# Changing a minibinder against a TetR family regulator

The surface covered by the binder ran from the target's N-terminal segment, across an exposed helix, to a loop farther along the chain. The target was a TetR family transcriptional regulator from Pediococcus claussenii, possibly just one domain of it, and the binder was a helical miniprotein of 82 residues.

Target sequence: MYSDKIFTIKADKRNAITNALLTEFSNYSLADSQVARIVKDANISRGAFYNYFKDLSEAYQYLYGLALKDIHSNITHNPTLSSVDFVNEVRSFLKSTEKSTYYHFIQMHYRYNESYVAKRVVPADSQNNIHWAQTVLSHEVIRDSLLQPSTTNDRLKQLSFVLEKLED

Starting binder: MEEDEEEKEQLYLVVDFTMYNIKFMMRYGNMTIEQMEKAIERLERLIKRAKKLDMDKDLIEKALKVLEKAEEKLRKAKEREQ

In silico complex, binder last:
Amino acid sequence: MYSDKIFTIKADKRNAITNALLTEFSNYSLADSQVARIVKDANISRGAFYNYFKDLSEAYQYLYGLALKDIHSNITHNPTLSSVDFVNEVRSFLKSTEKSTYYHFIQMHYRYNESYVAKRVVPADSQNNIHWAQTVLSHEVIRDSLLQPSTTNDRLKQLSFVLEKLED
Amino acid sequence: MEEDEEEKEQLYLVVDFTMYNIKFMMRYGNMTIEQMEKAIERLERLIKRAKKLDMDKDLIEKALKVLEKAEEKLRKAKEREQ
């Protein structure tokens, strides 16, 4: 989860910090990231960095939340979980991500850093097997499509075919 | 006065940010019961602050709707775990 402290500063300073985080986490995995590069890039002290973020993980979660908000701002969400609507939302997410300034950051996220945000828990609940399949399969389609974009259309066709069969 | 307006803008940003993160977690099933509980508690505190500052009614209404949906999803998740 994120800290409120980063929102207590003026917008131009917050944007400078955000841009430095974006540059760092687009070019380095979280494990290889350095506060030293971030603070130099943002023109802040190391002390100021730790006033806003407890550690790199908290700074990462802040940026990840901003990225998701940006990517989803252009997506129409249907309230239903039908397989057709779900596949269309996955397609829209991939298209929005590809156009986003966060594109390379999200690619790095799926390549190296998924463990540093919310723990992904797929429910062992037999009451909604379609939801389980949607969750597991869509994650793999998103990850693999972002890491190998030329395969996106084929992977979405696979997802659509399988989910429609399960609804039968 | 400027401090009060700045506090409202900062709170707006964090409420808006929190709402989107909860919506994402609910939509894509990427959270534990404990994470959902923490997210709900955070949004509840933010809504209370927003009401105290007499902030925009539309923001508060949207945040309450997100909170209601999140609480319902949490209740259903707890029933399945027994």
């Amino acid at each position: 989860m994120y800290s409120d402290k980063i929102f207590t500063i003026k917008a131009d300073k917050r944007n400078a910090i955000t841009n430095a985080l974006l540059t760092e986490f687009s070019n380095y995995s979280l494990a290889d990231s350095q506060v030293a590069r971030i603070v130099k890039d943002a023109n802040i002290s190391r002390g100021a960095f730790y006033n806003y973020f407890k550690d790199l993980s908290e700074a990462y979660q802040y940026l990840y939340g901003l990225a998701l908000k940006d990517i989803h701002s252009n997506i129409t969400h249907n309230p239903t979980l039908s397989s057709v609507d779900f596949v269309n939302e996955v397609r829209s997410f991939l298209k929005s991500t590809e156009k986003s300034t966060y594109y390379h950051f999200i690619q790095m996220h799926y390549r190296y850093n998924e463990s540093y945000v919310a723990k992904r828990v797929v429910p062992a609940d037999s009451q909604n097997n379609i939801h389980w399949a949607q969750t597991v399969l869509s994650h793999e389609v998103i990850r693999d499509s972002l890491l190998q974009p030329s395969t996106t259309n084929d992977r979405l066709k696979q997802l659509s075919f399988v989910l429609e069969k399960l609804e039968d | 006065m400027e401090e009060d307006e700045e506090e409202k803008e900062q709170l707006y940003l964090v409420v808006d940010f929190t709402m989107y993160n909860i919506k994402f977690m609910m939509r894509y099933g990427n959270m534990t019961i404990e994470q959902m509980e923490k997210a709900i508690e955070r949004l509840e505190r933010l809504i209370k602050r927003a009401k105290k500052l007499d902030m925009d009614k539309d923001l508060i209404e949207k945040a309450l709707k997100v909170l209601e949906k999140a609480e319902e999803k949490l209740r259903k998740a707890k029933e399945r775990e027994q």

All the structures and binding effects here came from computer prediction, and none from a laboratory test. Each variant was built on the best design so far, the baseline, and compared with it. Every change was made in the binder.

## Tyr20Phe + Gly29Tyr

We began with Tyr20, which lay in the binder's first helix against target Lys69, and Gly29, a loop residue that only grazed target Val121. Together, the changes made the binder stickier in the prediction and became the baseline.

Phe20 reached target Leu68, Lys69 and His72, while Tyr29 rested on target Ala118, Lys119 and Arg120. Covering more surface probably helped, though neither change could claim the credit alone.

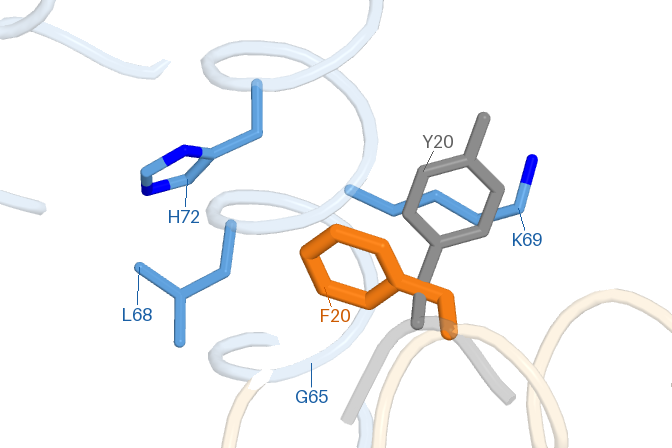
Tyr20Phe is shown with target Gly65, Leu68, Lys69 and His72, with the old side chain gray, the new one orange and target residues blue. The close-ups each come from a single predicted structure, whose polar contacts are dashed; the description keeps to bonds found in a majority of the models.

## Asp16Arg + Phe20Pro

Binder Asp16 formed a salt bridge with target Lys69, beside the patch that Phe20 covered. This pair lowered predicted affinity sharply and was dropped.

No reliable bound arrangement emerged. Arginine would bring positive charge toward a lysine, and proline would remove the ring and disturb the helix. Either could have been responsible.

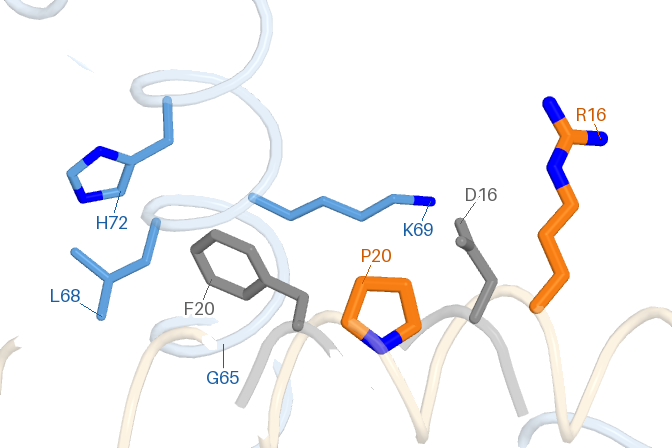
Asp16Arg + Phe20Pro is shown with target Gly65, Leu68, Lys69 and His72.

## Phe17Glu

Phe17, in the first helix, nestled among target Tyr2, Phe7, Gly65 and Leu66. The computed verdict on glutamate was detrimental, so phenylalanine stayed.

Of those partners, Glu17 kept only Phe7. A charged side chain without a ring probably suited this largely nonpolar hollow poorly.

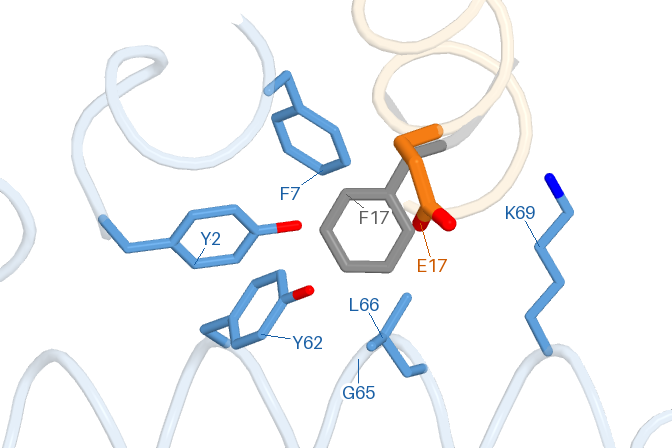
Phe17Glu is shown with target Tyr2, Phe7, Tyr62, Gly65, Leu66 and Lys69.

## Asn30Gln

In the binder's loop, Asn30 leaned on target Pro123. The predicted effect of glutamine on binding was neutral, and the baseline stood.

Gln30 touched target Val121 as well, but that extra reach apparently counted for little.

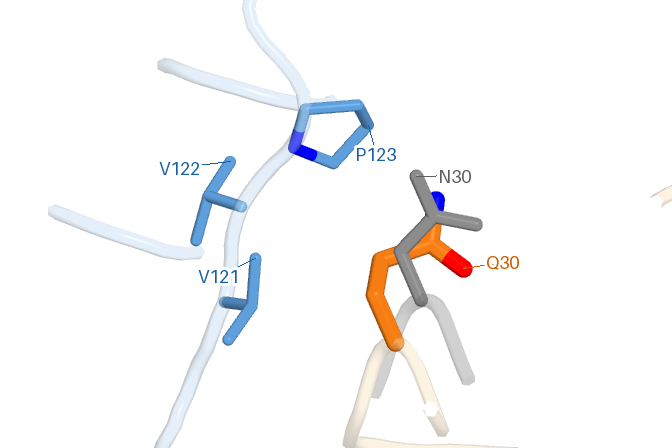
Asn30Gln is shown with target Val121, Val122 and Pro123.

## Val14His

Back in the first helix, Val14 sat against target Asp4 and Phe7. With histidine in place, the binder was predicted to outperform the baseline, and the change was carried forward.

His14 kept both contacts and hydrogen-bonded to Asp4, while binder Arg45 gained a salt bridge to the same aspartate. A ring that could both pack and donate a hydrogen bond plausibly suited these mixed neighbors.

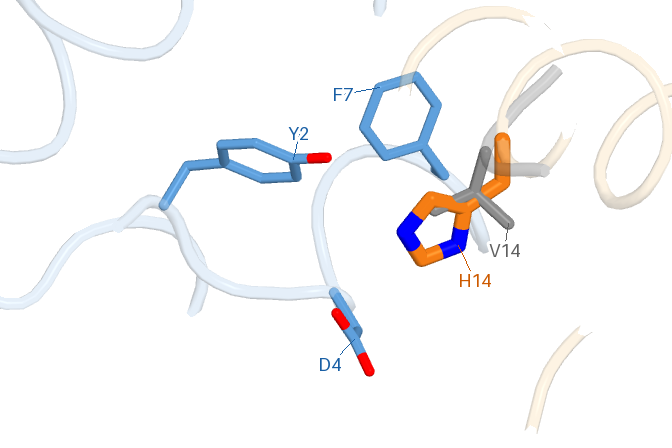
Val14His is shown with target Tyr2, Asp4 and Phe7.

## Gln10Arg + Phe17His

Gln10, early in the first helix, hydrogen-bonded to the backbone of target Thr8 and Ile9, while Phe17 occupied its hollow. The pair left the modelled binder about as sticky as before and was not kept.

Arg10 retained the bond to Thr8. His17 packed against target Phe7, Gly65 and Leu66 and hydrogen-bonded to target Tyr2, suggesting that a polar ring could preserve much of the fit that glutamate had lost.

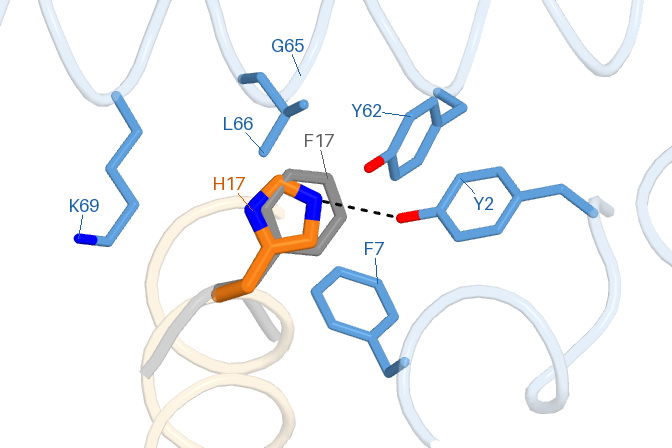
Phe17His is shown with target Tyr2, Phe7, Tyr62, Gly65, Leu66 and Lys69.

## Glu6Asp

Near the start of the binder, Glu6 touched target Lys10. Aspartate held predicted affinity at about the baseline and was set aside.

The shorter side chain hardly reached the lysine, so this contact seemed dispensable.

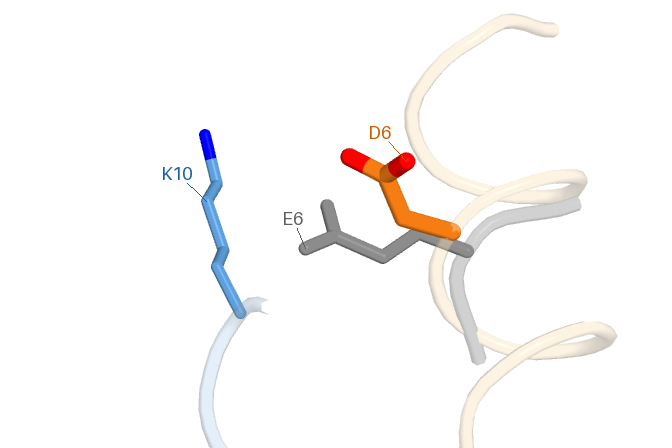
Glu6Asp is shown with target Lys10.

## Gln10Arg

Here Gln10, with its hydrogen bonds to the target backbone at Thr8 and Ile9, was changed alone. The computed verdict was inconsequential, and glutamine remained.

Arg10 packed against both residues but bonded only to Thr8. Either long polar side chain apparently served here.

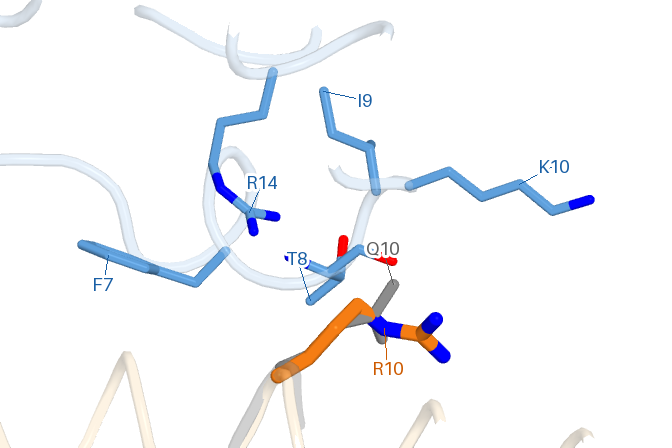
Gln10Arg is shown with target Phe7, Thr8, Ile9, Lys10 and Arg14.

## Arg45Gln

From the second helix, Arg45 made its salt bridge to target Asp4. The prediction for glutamine came out neutral, leaving the baseline unchanged.

Gln45 had no lasting contact with the target. That bridge was therefore unlikely to explain the earlier gain from His14.

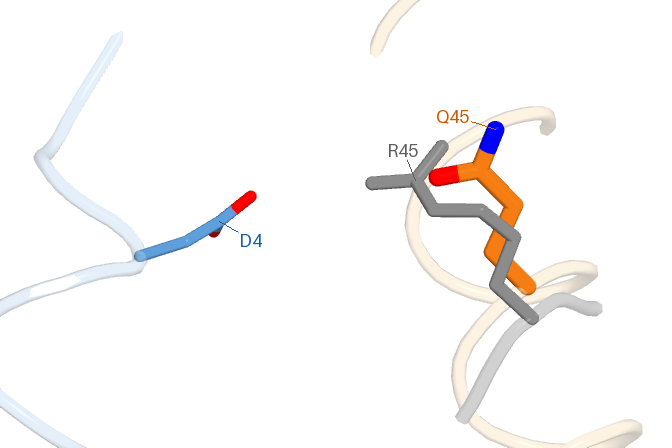
Arg45Gln is shown with target Asp4.

## Asn30Asp

In the current baseline, the loop's Asn30 touched target Val121 and Pro123. With aspartate there, the binder roughly matched the baseline in predicted binding, and asparagine stayed.

Asp30 kept only Pro123. As with glutamine, the position seemed tolerant of polar replacements.

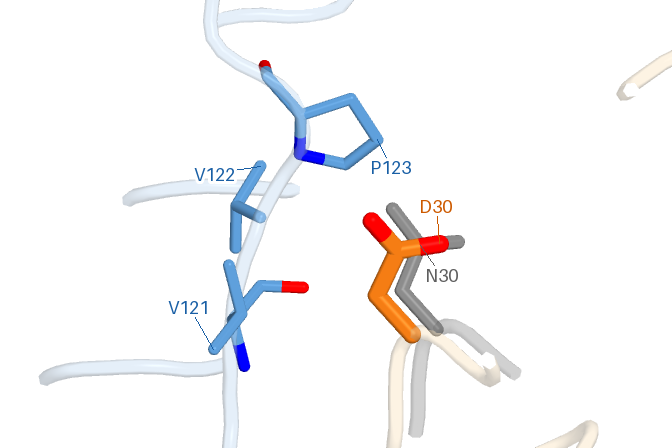
Asn30Asp is shown with target Val121, Val122 and Pro123.

## His14Gly

Binder His14 was hydrogen-bonded to target Asp4 and packed against target Phe7. Glycine made the binder less sticky in the prediction and was discarded.

Gly14 merely brushed Phe7, and binder Tyr29 lost contact with target Ala118 and Lys119. The missing packing and hydrogen bond probably mattered, as might glycine's tendency to loosen helices.

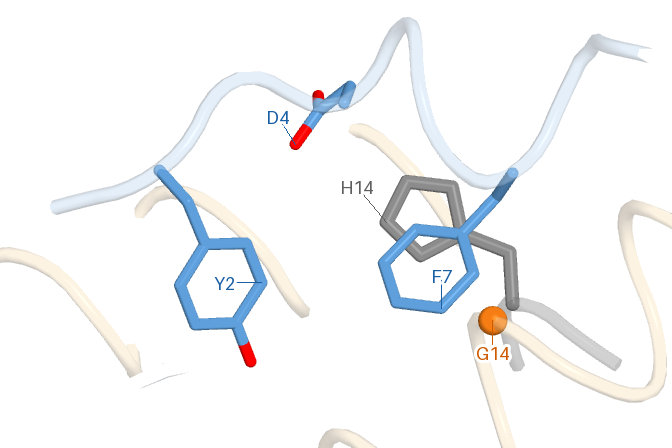
His14Gly is shown with target Tyr2, Asp4 and Phe7.

## Tyr29His

The loop's Tyr29 lay on target Ala118, Lys119 and Arg120 and hydrogen-bonded to target Tyr64 and Arg120. Histidine raised predicted affinity greatly and gave us a new baseline.

His29 traded those contacts for a hydrogen bond to target His131 and a backbone-to-backbone bond with target Val121. The smaller ring may have let the two loops pair directly. Elsewhere, binder His14 gained a hydrogen bond to target Tyr2, and binder Gln10 gained one to target Arg14.

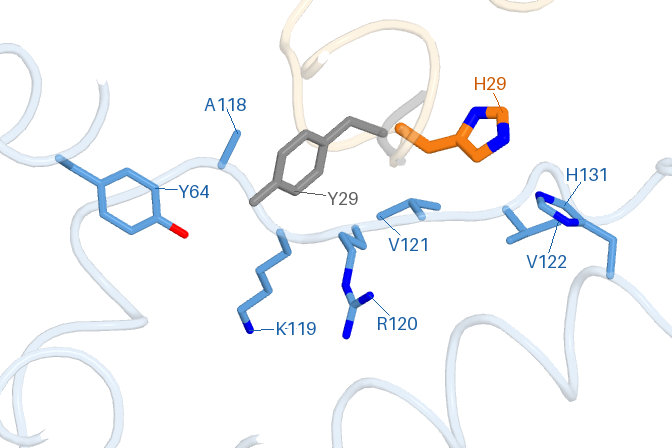
Tyr29His is shown with target Tyr64, Ala118, Lys119, Arg120, Val121, Val122 and His131.

## Phe17Gln + Phe20Gly

Binder Phe17 contacted target Tyr2, Phe7, Tyr62, Gly65 and Leu66, while Phe20 covered target Leu68, Lys69 and His72. The computed verdict on this pair was severely detrimental, and both phenylalanines stayed.

The binder could no longer be placed with confidence. Losing both rings probably stripped out the center of the interface, though their shares could not be separated.

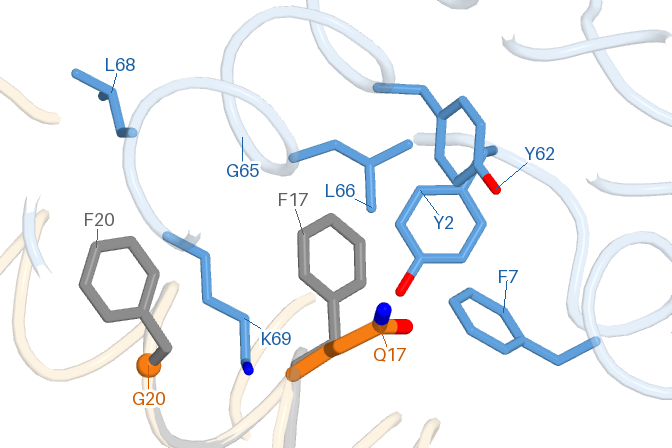
Phe17Gln + Phe20Gly is laid onto the earlier design's pose, with target Tyr2, Phe7, Tyr62, Gly65, Leu66, Leu68 and Lys69.

## Lys38Glu

Lys38, in the second helix, rested against target Met1. The charge reversal was predicted to be unfavorable for binding and was not adopted.

Glu38 still touched Met1, so the local contacts did not explain the result. Farther away, binder Gln10 lost its bond to target Arg14 and returned to the Thr8 and Ile9 region.

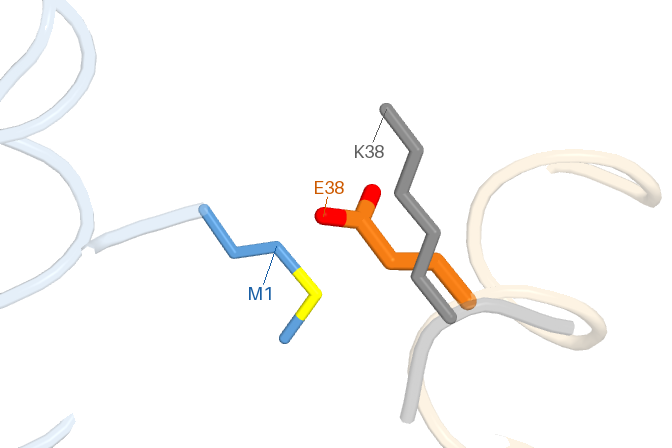
Lys38Glu is shown with target Met1.

## Met26Leu

Met26, late in the first helix, had no consistent partner on the target. With leucine in place, predicted binding was about level with the baseline, which stood.

Leu26 also stayed clear of the target, probably explaining the indifference.

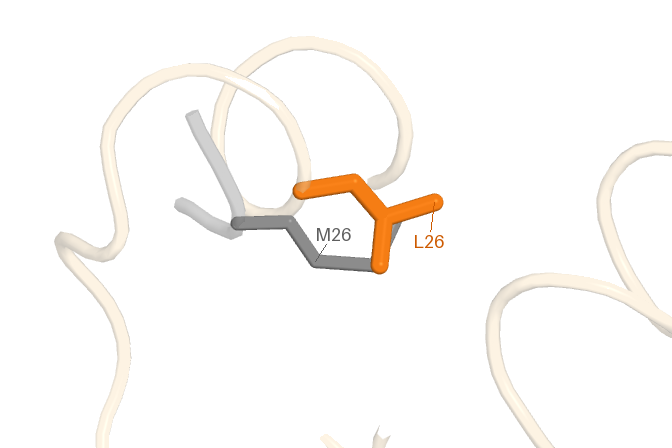
Met26Leu is shown with no target residue near enough to draw.

## Phe17Tyr + Arg42Gln

Phe17 filled its hollow, while Arg42, in the second helix, touched target Met1 and Tyr2, bonded to the Tyr2 backbone and formed a salt bridge with target Asp4. The pair made the modelled binder less sticky and was dropped.

Tyr17 kept the ring's contacts and added a hydrogen bond to the backbone of target Tyr62. Gln42 hydrogen-bonded to Tyr2 and Asp4 but lacked the salt bridge, and binder His14 lost its hold on Tyr2. The cost could have come from the missing charge, the added hydroxyl, or both.

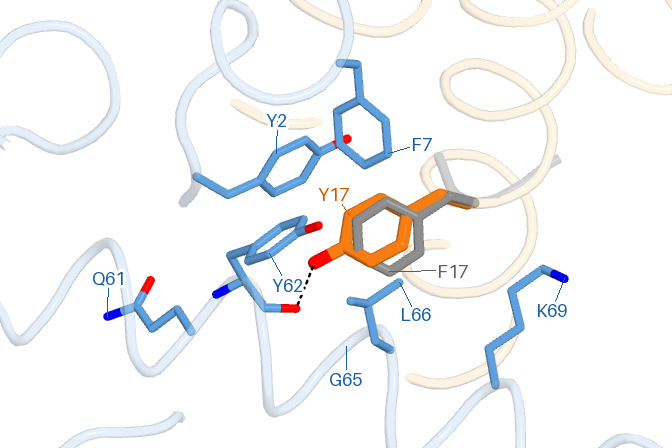
Phe17Tyr is shown with target Tyr2, Phe7, Gln61, Tyr62, Gly65, Leu66 and Lys69.

## What this target wanted

The best design carried Val14His + Tyr20Phe + Gly29His. It was predicted to bind far better than the start, with a confidently modelled interface.

Final binder: MEEDEEEKEQLYLHVDFTMFNIKFMMRYHNMTIEQMEKAIERLERLIKRAKKLDMDKDLIEKALKVLEKAEEKLRKAKEREQ

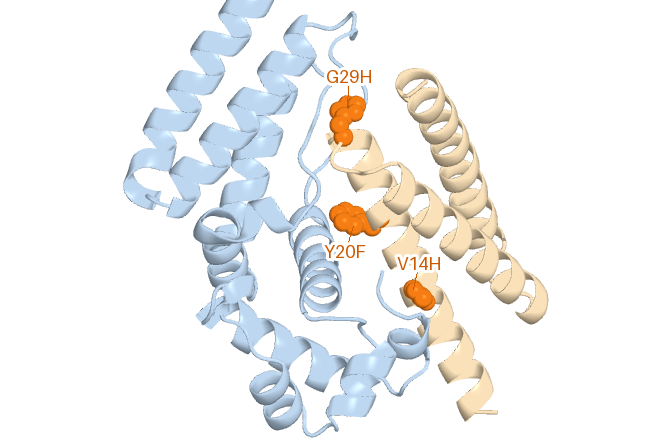
The whole final complex is shown with the target pale blue, the binder pale orange and side chains that differ from the start as orange spheres.

The predictions favored an aromatic face on the first helix: Phe17 in the hollow around target Phe7 and Leu66, and Phe20 over target Leu68, Lys69 and His72. Binder Phe24 and Tyr28 extended that face but were never varied. On either side, the clearest single gains came from rings able to form hydrogen bonds: His14 by the target's N-terminal segment, and His29 by target Val121 and His131.

Binder Asp16 and Arg42 supplied charges opposite to target Lys69 and Asp4, though neither was changed alone. Binder positions 6, 10, 26, 30 and 45 tolerated the replacements tried. The predictions argued against glutamate at 17 or 38, glycine at 14, and the paired changes that put proline or glycine at 20 or joined Tyr17 with Gln42.